A nanobody against TPD1 protein homolog 1-like

The nanobody covers a stretch of beta strands and neighbouring loops on TPD1 protein homolog 1-like, a protein from flowering plants. Exposed hydrophobic side chains on this surface are flanked by serines, a histidine and acidic residues. All structures and outcomes here are computed predictions, and nothing about binding has been measured.

Target sequence: MAATLYVLGLLLLIAFSQDVARAEGRALLQNGACTYEDITISNGVTGKHPSGIPIYSVVILNECDFPCNISNIRLRCGWFTSATLINPNGFRRLQYDDCLVNNGRPLLPGIAVSFHYTAQFLNPLSVSSADISC

Starting nanobody: QVQLVESGGGSVQAGGSLRLSCAASGVISGLNSMGWFRQAPGKQREFVAAILLIVDKPYYADSVKGRFTITRDNAKNTMYLQMDSLKPEDTAVYYCNASKTPNIRGLDGYWGQGTQVTVSS

Folding the sequences together gives this model.
């Protein structure tokens, strides 16, 4: 009985410590830092090619509230394919599951890169790495 | 050249609502973003809301999220800002912005002359 109460009390203290540390980290980010989680990606169907193949629109935006430039943005993109050309200075696949945004150039706060692709299915995109300069 | 004309500003009591309009005319085919900014006396102009037109997706400043709604009527080339649950701190001149680059900061682009919104306590 007593040992069970000490273990529950210890687990609650550990959980509280983790919550406080997470809250402090979040507050520090809000006060002066951005992460690559401040890069947001919109990726969805917005039209149809005359051939009947869906057109997807992508917007990759630096939503950071602090004046941090985010450069060398890499995405997990699988076997990204498009039946139509995409300007390689805006977006290109380097290798399997490794796509480069904006040719590595910085996105300033509030600036986006946008493009369309045509494919039978949505190609999932997520940020894998980026360089943050504040 | 793009012209932007704001309308719908005025005075309202706290908790009230206003709807701003921004009509765009001229060479508008190359616009990629439209948005609203505001400037209170003695303060810097700040972002309120924007639409990135390629994805038709709205973005909001944290201070207005849940209270303001930005929409667009493509047929009329008009953008709207529905402002609900207004607070005295929303008092400002509201400016419409449009840009040929996809952005939500309005660092480049076209600006309207502004419309006054006053919220009394």
């Amino acid at each position: 009985m007593a040992a069970t109460l000490y273990v529950l009390g210890l687990l609650l203290l550990i959980a509280f410590s983790q919550d406080v540390a997470r809250a402090e980290g979040r507050a520090l980010l809000q006060n002066g830092a951005c992460t690559y989680e401040d890069i947001t990606i919109s990726n969805g169907v917005t039209g149809k090619h005359p051939s009947g193949i869906p057109i997807y629109s992508v917007v990759i935006l630096n939503e950071c509230d602090f004046p941090c430039n985010i450069s060398n943005i890499r995405l997990r993109c699988g076997w990204f394919t498009s039946a139509t050309l995409i300007n390689p200075n805006g977006f290109r696949r380097l290798q399997y599951d490794d796509c480069l945004v904006n040719n590595g150039r910085p996105l300033l706060p509030g600036i986006a890169v946008s493009f369309h692709y045509t494919a039978q299915f949505l190609n999932p995109l997520s940020v894998s790495s980026a360089d943050i300069s504040c | 050249q793009v012209q932007l004309v704001e309308s719908g500003g005025g005075s309202v009591q706290a908790g009230g609502s206003l709807r701003l309009s921004c009509a765009a005319s001229g060479v508008i085919s190359g616009l990629n973003s439209m948005g609203w900014f505001r400037q209170a006396p003695g303060k810097q102009r700040e972002f309120v809301a924007a639409i990135l037109l390629i994805v038709d997706k709205p973005y909001y400043a944290d201070s207005v999220k849940g209270r303001f709604t930005i929409t667009r009527d493509n047929a009329k080339n008009t953008m709207y800002l529905q402002m609900d649950s207004l607070k005295p701190e929303d008092t400002a001149v509201y400016y419409c912005n449009a840009s040929k680059t996809p952005n939500i900061r309005g660092l480049d682009g076209y600006w309207g002359q502004g419309t006054q919104v006053t919220v009394s306590s």

Numbering is sequential along each chain and follows no antibody scheme. The nanobody's CDR2 lies over the target's Val59 and Leu61, while its CDR3 forms backbone hydrogen bonds with the target's Gly110 and Ala112. Each step alters the best nanobody so far, called the parent sequence, and is compared with it.

What happens with L52N, which replaces a CDR2 leucine resting on the target's Val59? The variant scores far below the parent sequence and cannot be placed reliably on the target. Asparagine is close to leucine in size, but its polar amide is probably a poor partner for valine.

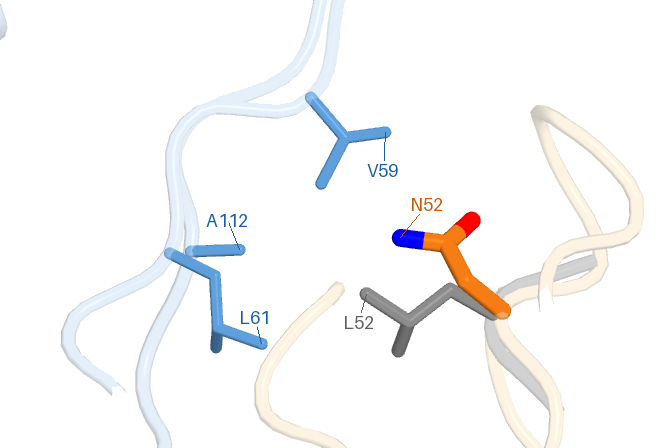
L52N is overlaid on the parent's pose, with the old side chain gray, the new one orange, and target Val59, Leu61 and Ala112 blue. In every panel, a dashed line is a polar contact in that particular model; the discussion ignores those that don't recur across predictions.

How does L52Y fare, with an aromatic ring in place of the same leucine beside the target's Val59? It also ranks far lower, with no dependable binding geometry. Taken together, the two changes suggest that this spot prefers a moderately sized, wholly nonpolar side chain.

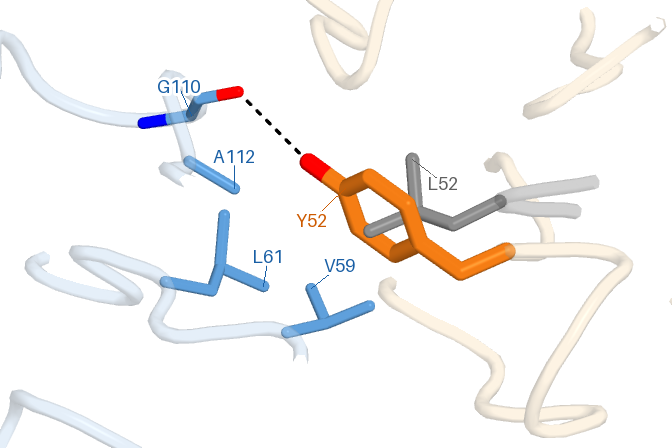
L52Y is shown with target Val59, Leu61, Gly110 and Ala112.

What does Y59W do to the CDR2 position where tyrosine lies against the target's Leu61 and Glu63? The design ranks lower, and its placement is uncertain. The larger double ring may be hard to accommodate, so the starting sequence remains the parent.

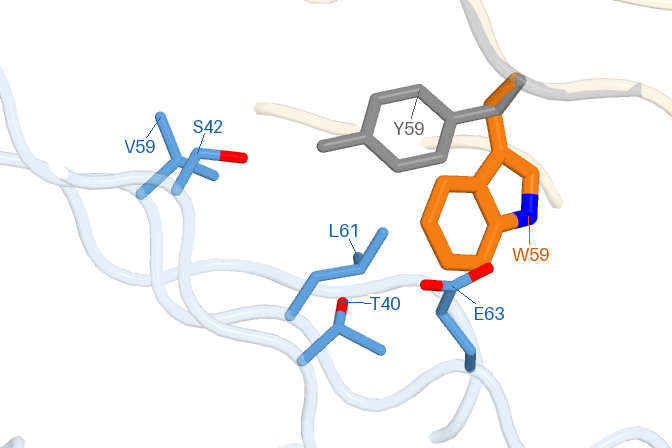
Y59W is overlaid on the parent's pose near target Val59, Leu61 and Glu63.

And what of Y59I, which trades that tyrosine on the target's Leu61 and Glu63 for a branched aliphatic residue? This scores above the parent sequence and is carried forward. Isoleucine keeps the contact with Leu61 and gives up Glu63, while the nanobody's Val55 now reaches the target's Ser42. A compact hydrophobic residue plausibly suits the leucine and lets CDR2 settle a little differently.

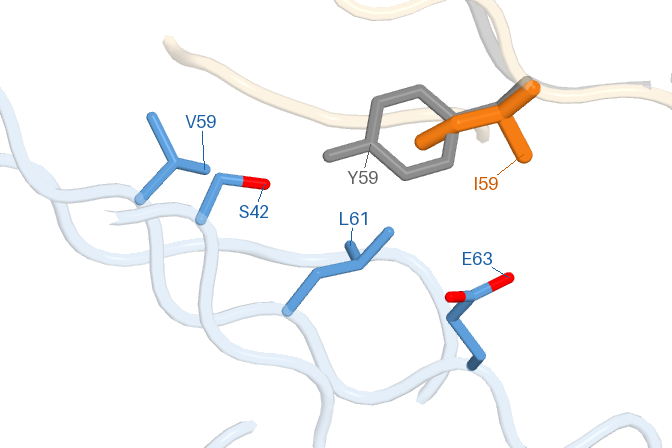
Y59I is shown with target Ser42, Val59, Leu61 and Glu63.

What follows when L52N, V55W and P102V come together? In the parent sequence, Leu52 only grazes the target's Val59 and Leu61, Val55 sits against its Ser42, Ser57 and Val59, and Pro102 in CDR3 both touches its Ala112 and shares a backbone hydrogen bond with it. The combination ranks far lower and has no trustworthy pose. L52N was already damaging alone, but the share of each change cannot be separated here.

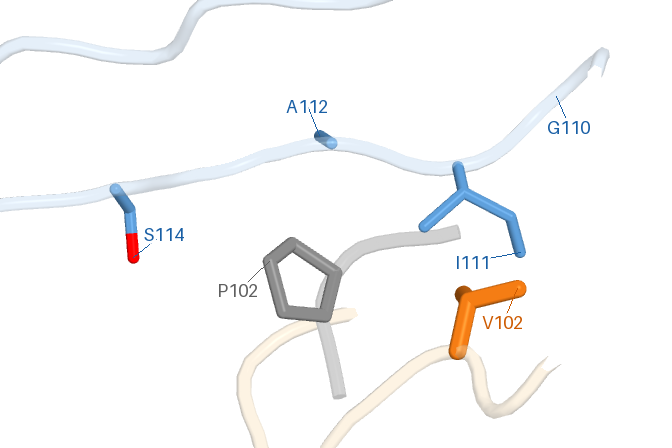
P102V is overlaid on the parent's pose beside target Ile111, Ala112 and Ser114.

What is the effect of V55A, which trims the CDR2 valine lying on the target's Ser42, Ser57 and Val59? The variant scores far below the parent sequence, and the prediction finds no convincing way to seat it. A lone methyl group probably covers too little of this patch.

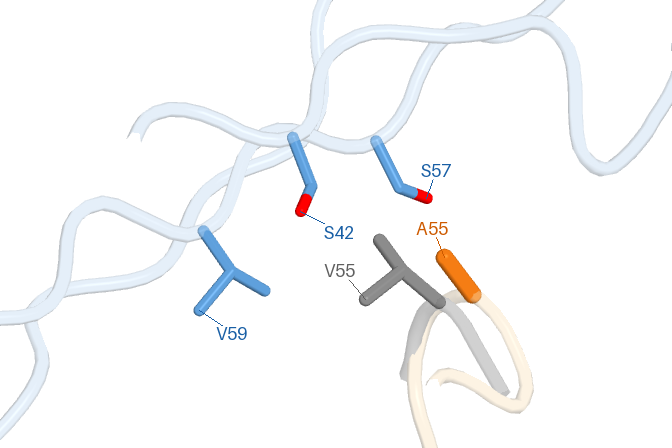
V55A is overlaid on the parent's pose at target Ser42, Ser57 and Val59.

How does the design respond to I54Q, at a CDR2 isoleucine that now touches the target's Val59? It ranks far lower, with a pose too uncertain to read contacts from. The likely cost is exchanging a hydrophobic contact for a flexible amide that needs water or a hydrogen-bond partner.

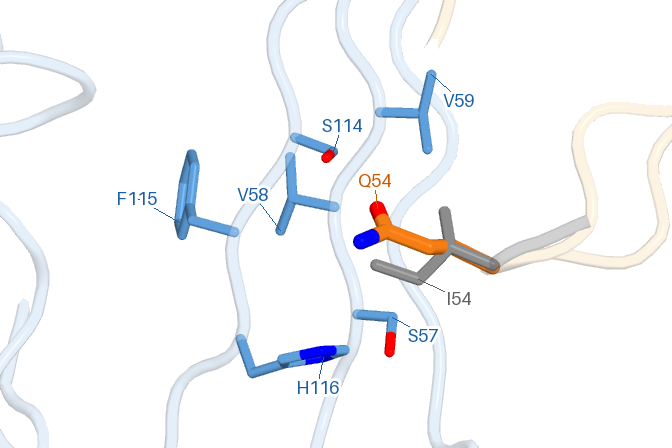
I54Q is overlaid on the parent's pose among target Ser57, Val59, Ser114 and His116.

What about V55T, K57R and P102Y at once? They replace the valine on the target's Ser42, Ser57 and Val59, the CDR2 lysine hydrogen-bonded to its Ser42, and the proline paired with its Ala112. The result scores far below the parent sequence and lacks a clear binding mode. Added polarity at 55, a broader charged group at 57 or the loss of proline's rigidity could each contribute.

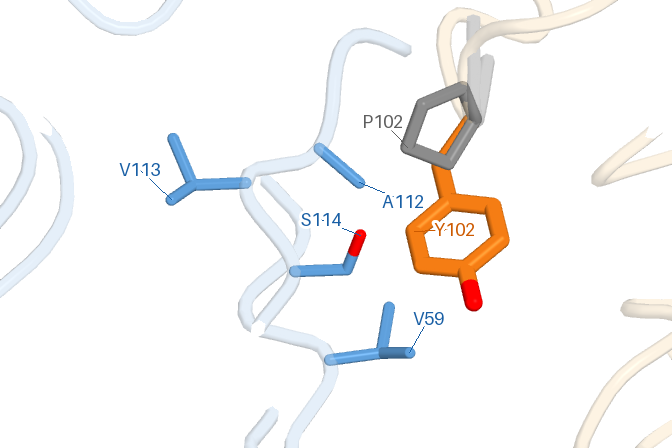
P102Y is overlaid on the parent's pose near target Val59, Ala112 and Ser114.

What does R105I bring? Arg105 in CDR3 lies along the target's Pro109, Gly110 and Ile111 and donates a hydrogen bond to the backbone of Pro109. The variant ranks far lower and cannot be positioned with confidence. Isoleucine has neither arginine's reach nor its side-chain donors, which may explain the drop.

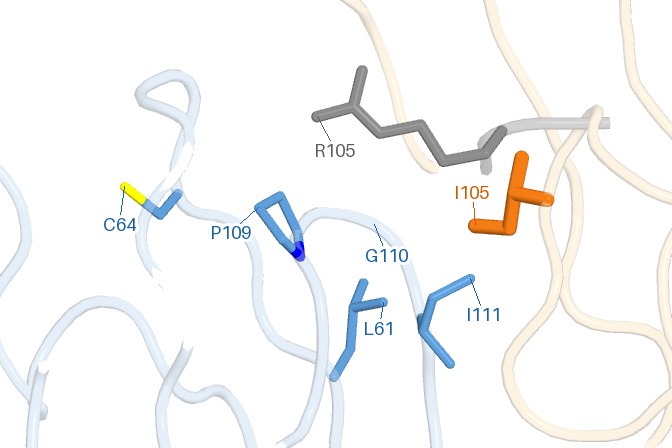
R105I is overlaid on the parent's pose beside target Pro109, Gly110 and Ile111.

How does P102L fare by itself, replacing the proline that touches and hydrogen-bonds to the target's Ala112? It scores far below the parent sequence, again without a reliable pose. Leucine could in principle make the same backbone bond, so proline's value may lie in holding CDR3 in the shape that pairs with the target strand.

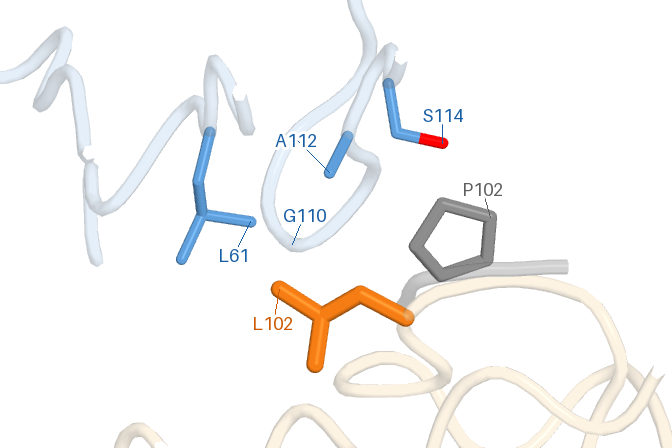
P102L is overlaid on the parent's pose near target Gly110, Ala112 and Ser114.

What comes of I54L, which swaps the isoleucine on the target's Val59 for its isomer? The design ranks about level with the parent sequence, which keeps Ile54. Leucine touches the target's Ser57 and His116 as well as Val59, without any clear benefit. Set beside I54Q, this suggests that hydrophobic character matters more here than where the side chain branches.

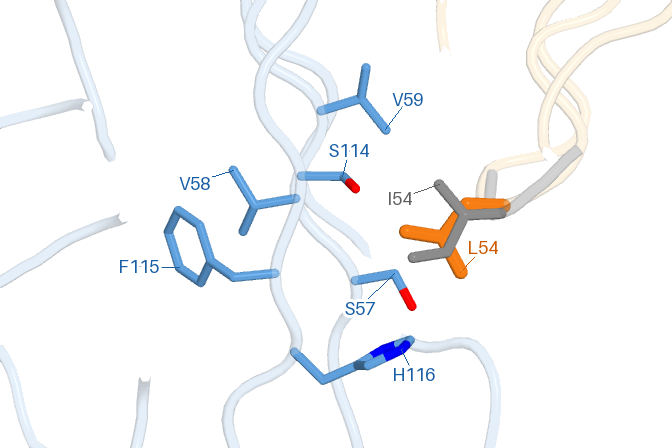
I54L is shown with target Ser57, Val59 and His116.

What happens with I59T, which puts a hydroxyl where the nanobody's isoleucine meets the target's Leu61? It scores below the parent sequence, and its position on the target becomes doubtful. Threonine keeps the branched shape but presumably offers the leucine too little nonpolar surface.

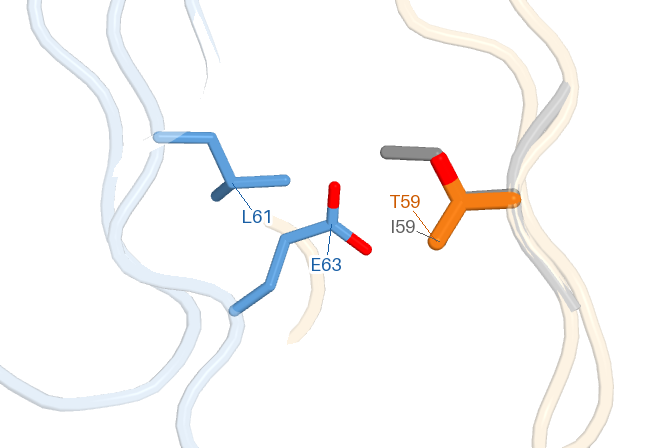
I59T is overlaid on the parent's pose beside target Leu61 and Glu63.

How do I54L, R105K and L107F work out together? Beforehand, Ile54 touches the target's Val59, Arg105 runs along its Pro109 to Ile111 with a hydrogen bond to the backbone, and Leu107 in CDR3 leans on its Ile111. The trio ranks far lower and yields no credible arrangement. Since I54L alone was neutral, suspicion falls on the shorter lysine, the bulkier phenylalanine or both.

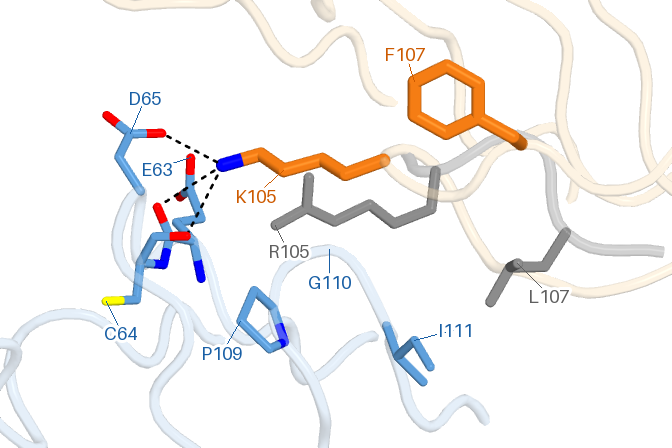
R105K and L107F are shown with target Asp65, Pro109, Gly110 and Ile111.

What does R105F do, setting a ring in place of the arginine along the target's Pro109, Gly110 and Ile111? The variant scores far below the parent sequence, with no settled pose. Phenylalanine is flat like arginine's tip but has no charge or side-chain donor, so nonpolar bulk appears insufficient at this position.

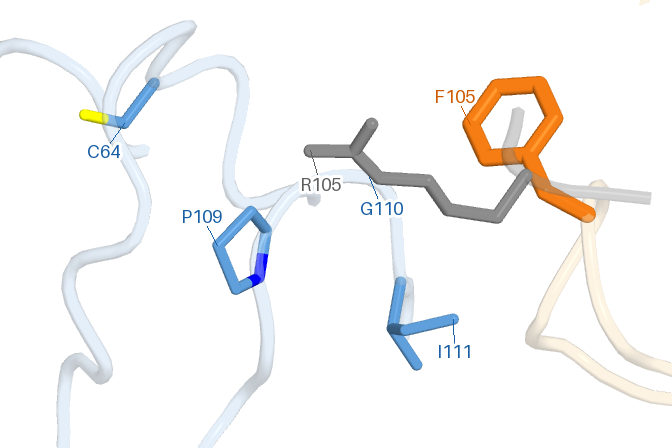
R105F is overlaid on the parent's pose near target Pro109, Gly110 and Ile111.

What is the effect of V55M, which gives a longer, unbranched side chain to the position touching the target's Ser42, Ser57 and Val59? The design ranks far higher and becomes the parent sequence. Methionine keeps those contacts and extends to the target's Asn43, Thr46 and Val58. Nearby, the nanobody's Ile54 gains contact with the target's Ser57 and Phe115, and its Lys57 now rests against Ser42. A flexible, nonpolar chain can probably spread across these strands in a way that valine and alanine cannot. Tryptophan was tried only alongside other changes, so the effect of still greater bulk is unclear.

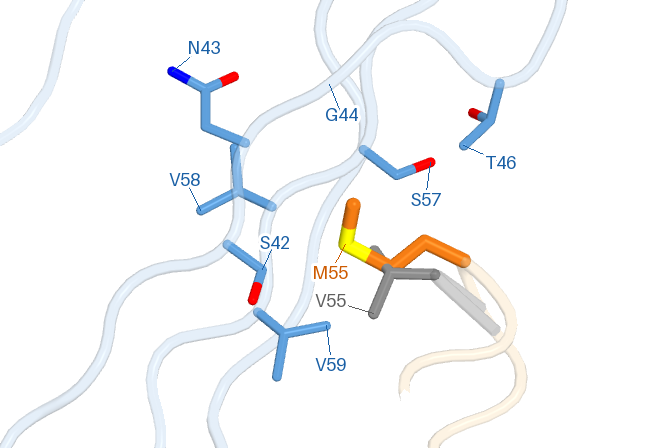
V55M is shown with target Ser42, Asn43, Thr46, Ser57, Val58 and Val59.

What results from combining S33T, I59Y and I104L? Ser33 in CDR1 has no consistent contact with the target, Ile59 touches the target's Leu61, and Ile104 in CDR3 lies against its Gly110 and shares a backbone hydrogen bond with it. The combination scores above the parent sequence, and all three changes are kept. Thr33 still makes no steady contact, the restored Tyr59 meets the target's Leu61 and Glu63, and Leu104 keeps the backbone bond while resting on Leu61. The nanobody's Leu52 also regains its contact with the target's Val59. In exchange, Lys57 and Arg105 lose their hydrogen bonds to the target's Ser42 and Pro109, and Leu107 leaves Ile111. Fuller coverage of Leu61 may outweigh these losses, but no single change can take the credit, especially as tyrosine ranked below isoleucine at 59 in the earlier setting.

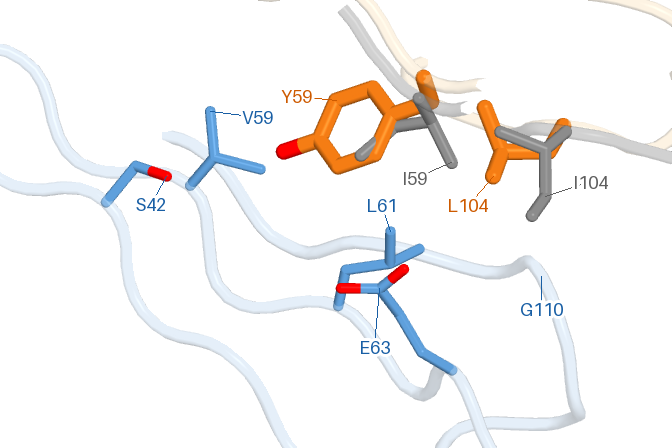
I59Y and I104L are shown with target Val59, Leu61, Glu63 and Gly110.

That design is the best overall. It ranks far higher than the start, has a confidently predicted interface, and differs from the starting nanobody by S33T, V55M and I104L.

Final nanobody: QVQLVESGGGSVQAGGSLRLSCAASGVISGLNTMGWFRQAPGKQREFVAAILLIMDKPYYADSVKGRFTITRDNAKNTMYLQMDSLKPEDTAVYYCNASKTPNLRGLDGYWGQGTQVTVSS

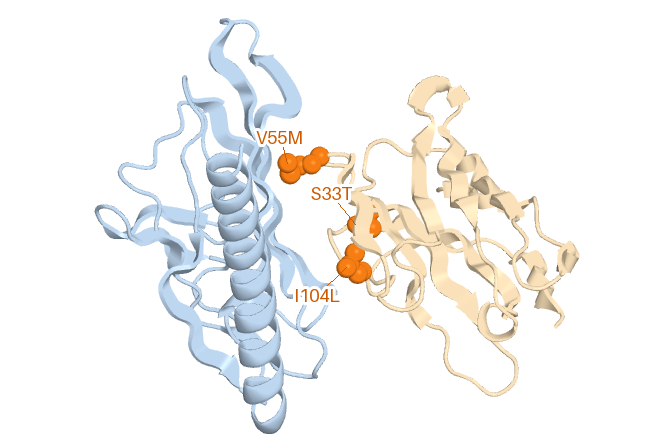
The whole final complex shows the target in pale blue and the nanobody in pale orange, with side chains that differ from the start as orange spheres.

What, then, does this target want from a binder? The predictions favor hydrophobic cover over the target's Val59 and Leu61, supplied largely by CDR2. That means leucine at nanobody position 52, isoleucine or leucine at 54, and above all methionine at 55, reaching toward the target's Asn43 and Thr46. Position 59 takes isoleucine or tyrosine, apparently depending on its surroundings. In CDR3, they favor backbone pairing with the target's Gly110 and Ala112, with proline at 102, an aliphatic residue such as leucine at 104, and arginine at 105. Arginine's hydrogen bond is absent from the best design, so that bond alone may not explain the preference.

The predictions disfavor polar amides at nanobody positions 52 and 54, tyrosine at 52, alanine at 55, tryptophan or threonine at 59, and hydrophobic substitutes for Pro102 or Arg105. The best design also leaves its framework Asp62 close to the target's Asp65, a pairing of like charges that is generally worth avoiding, though no step tests it.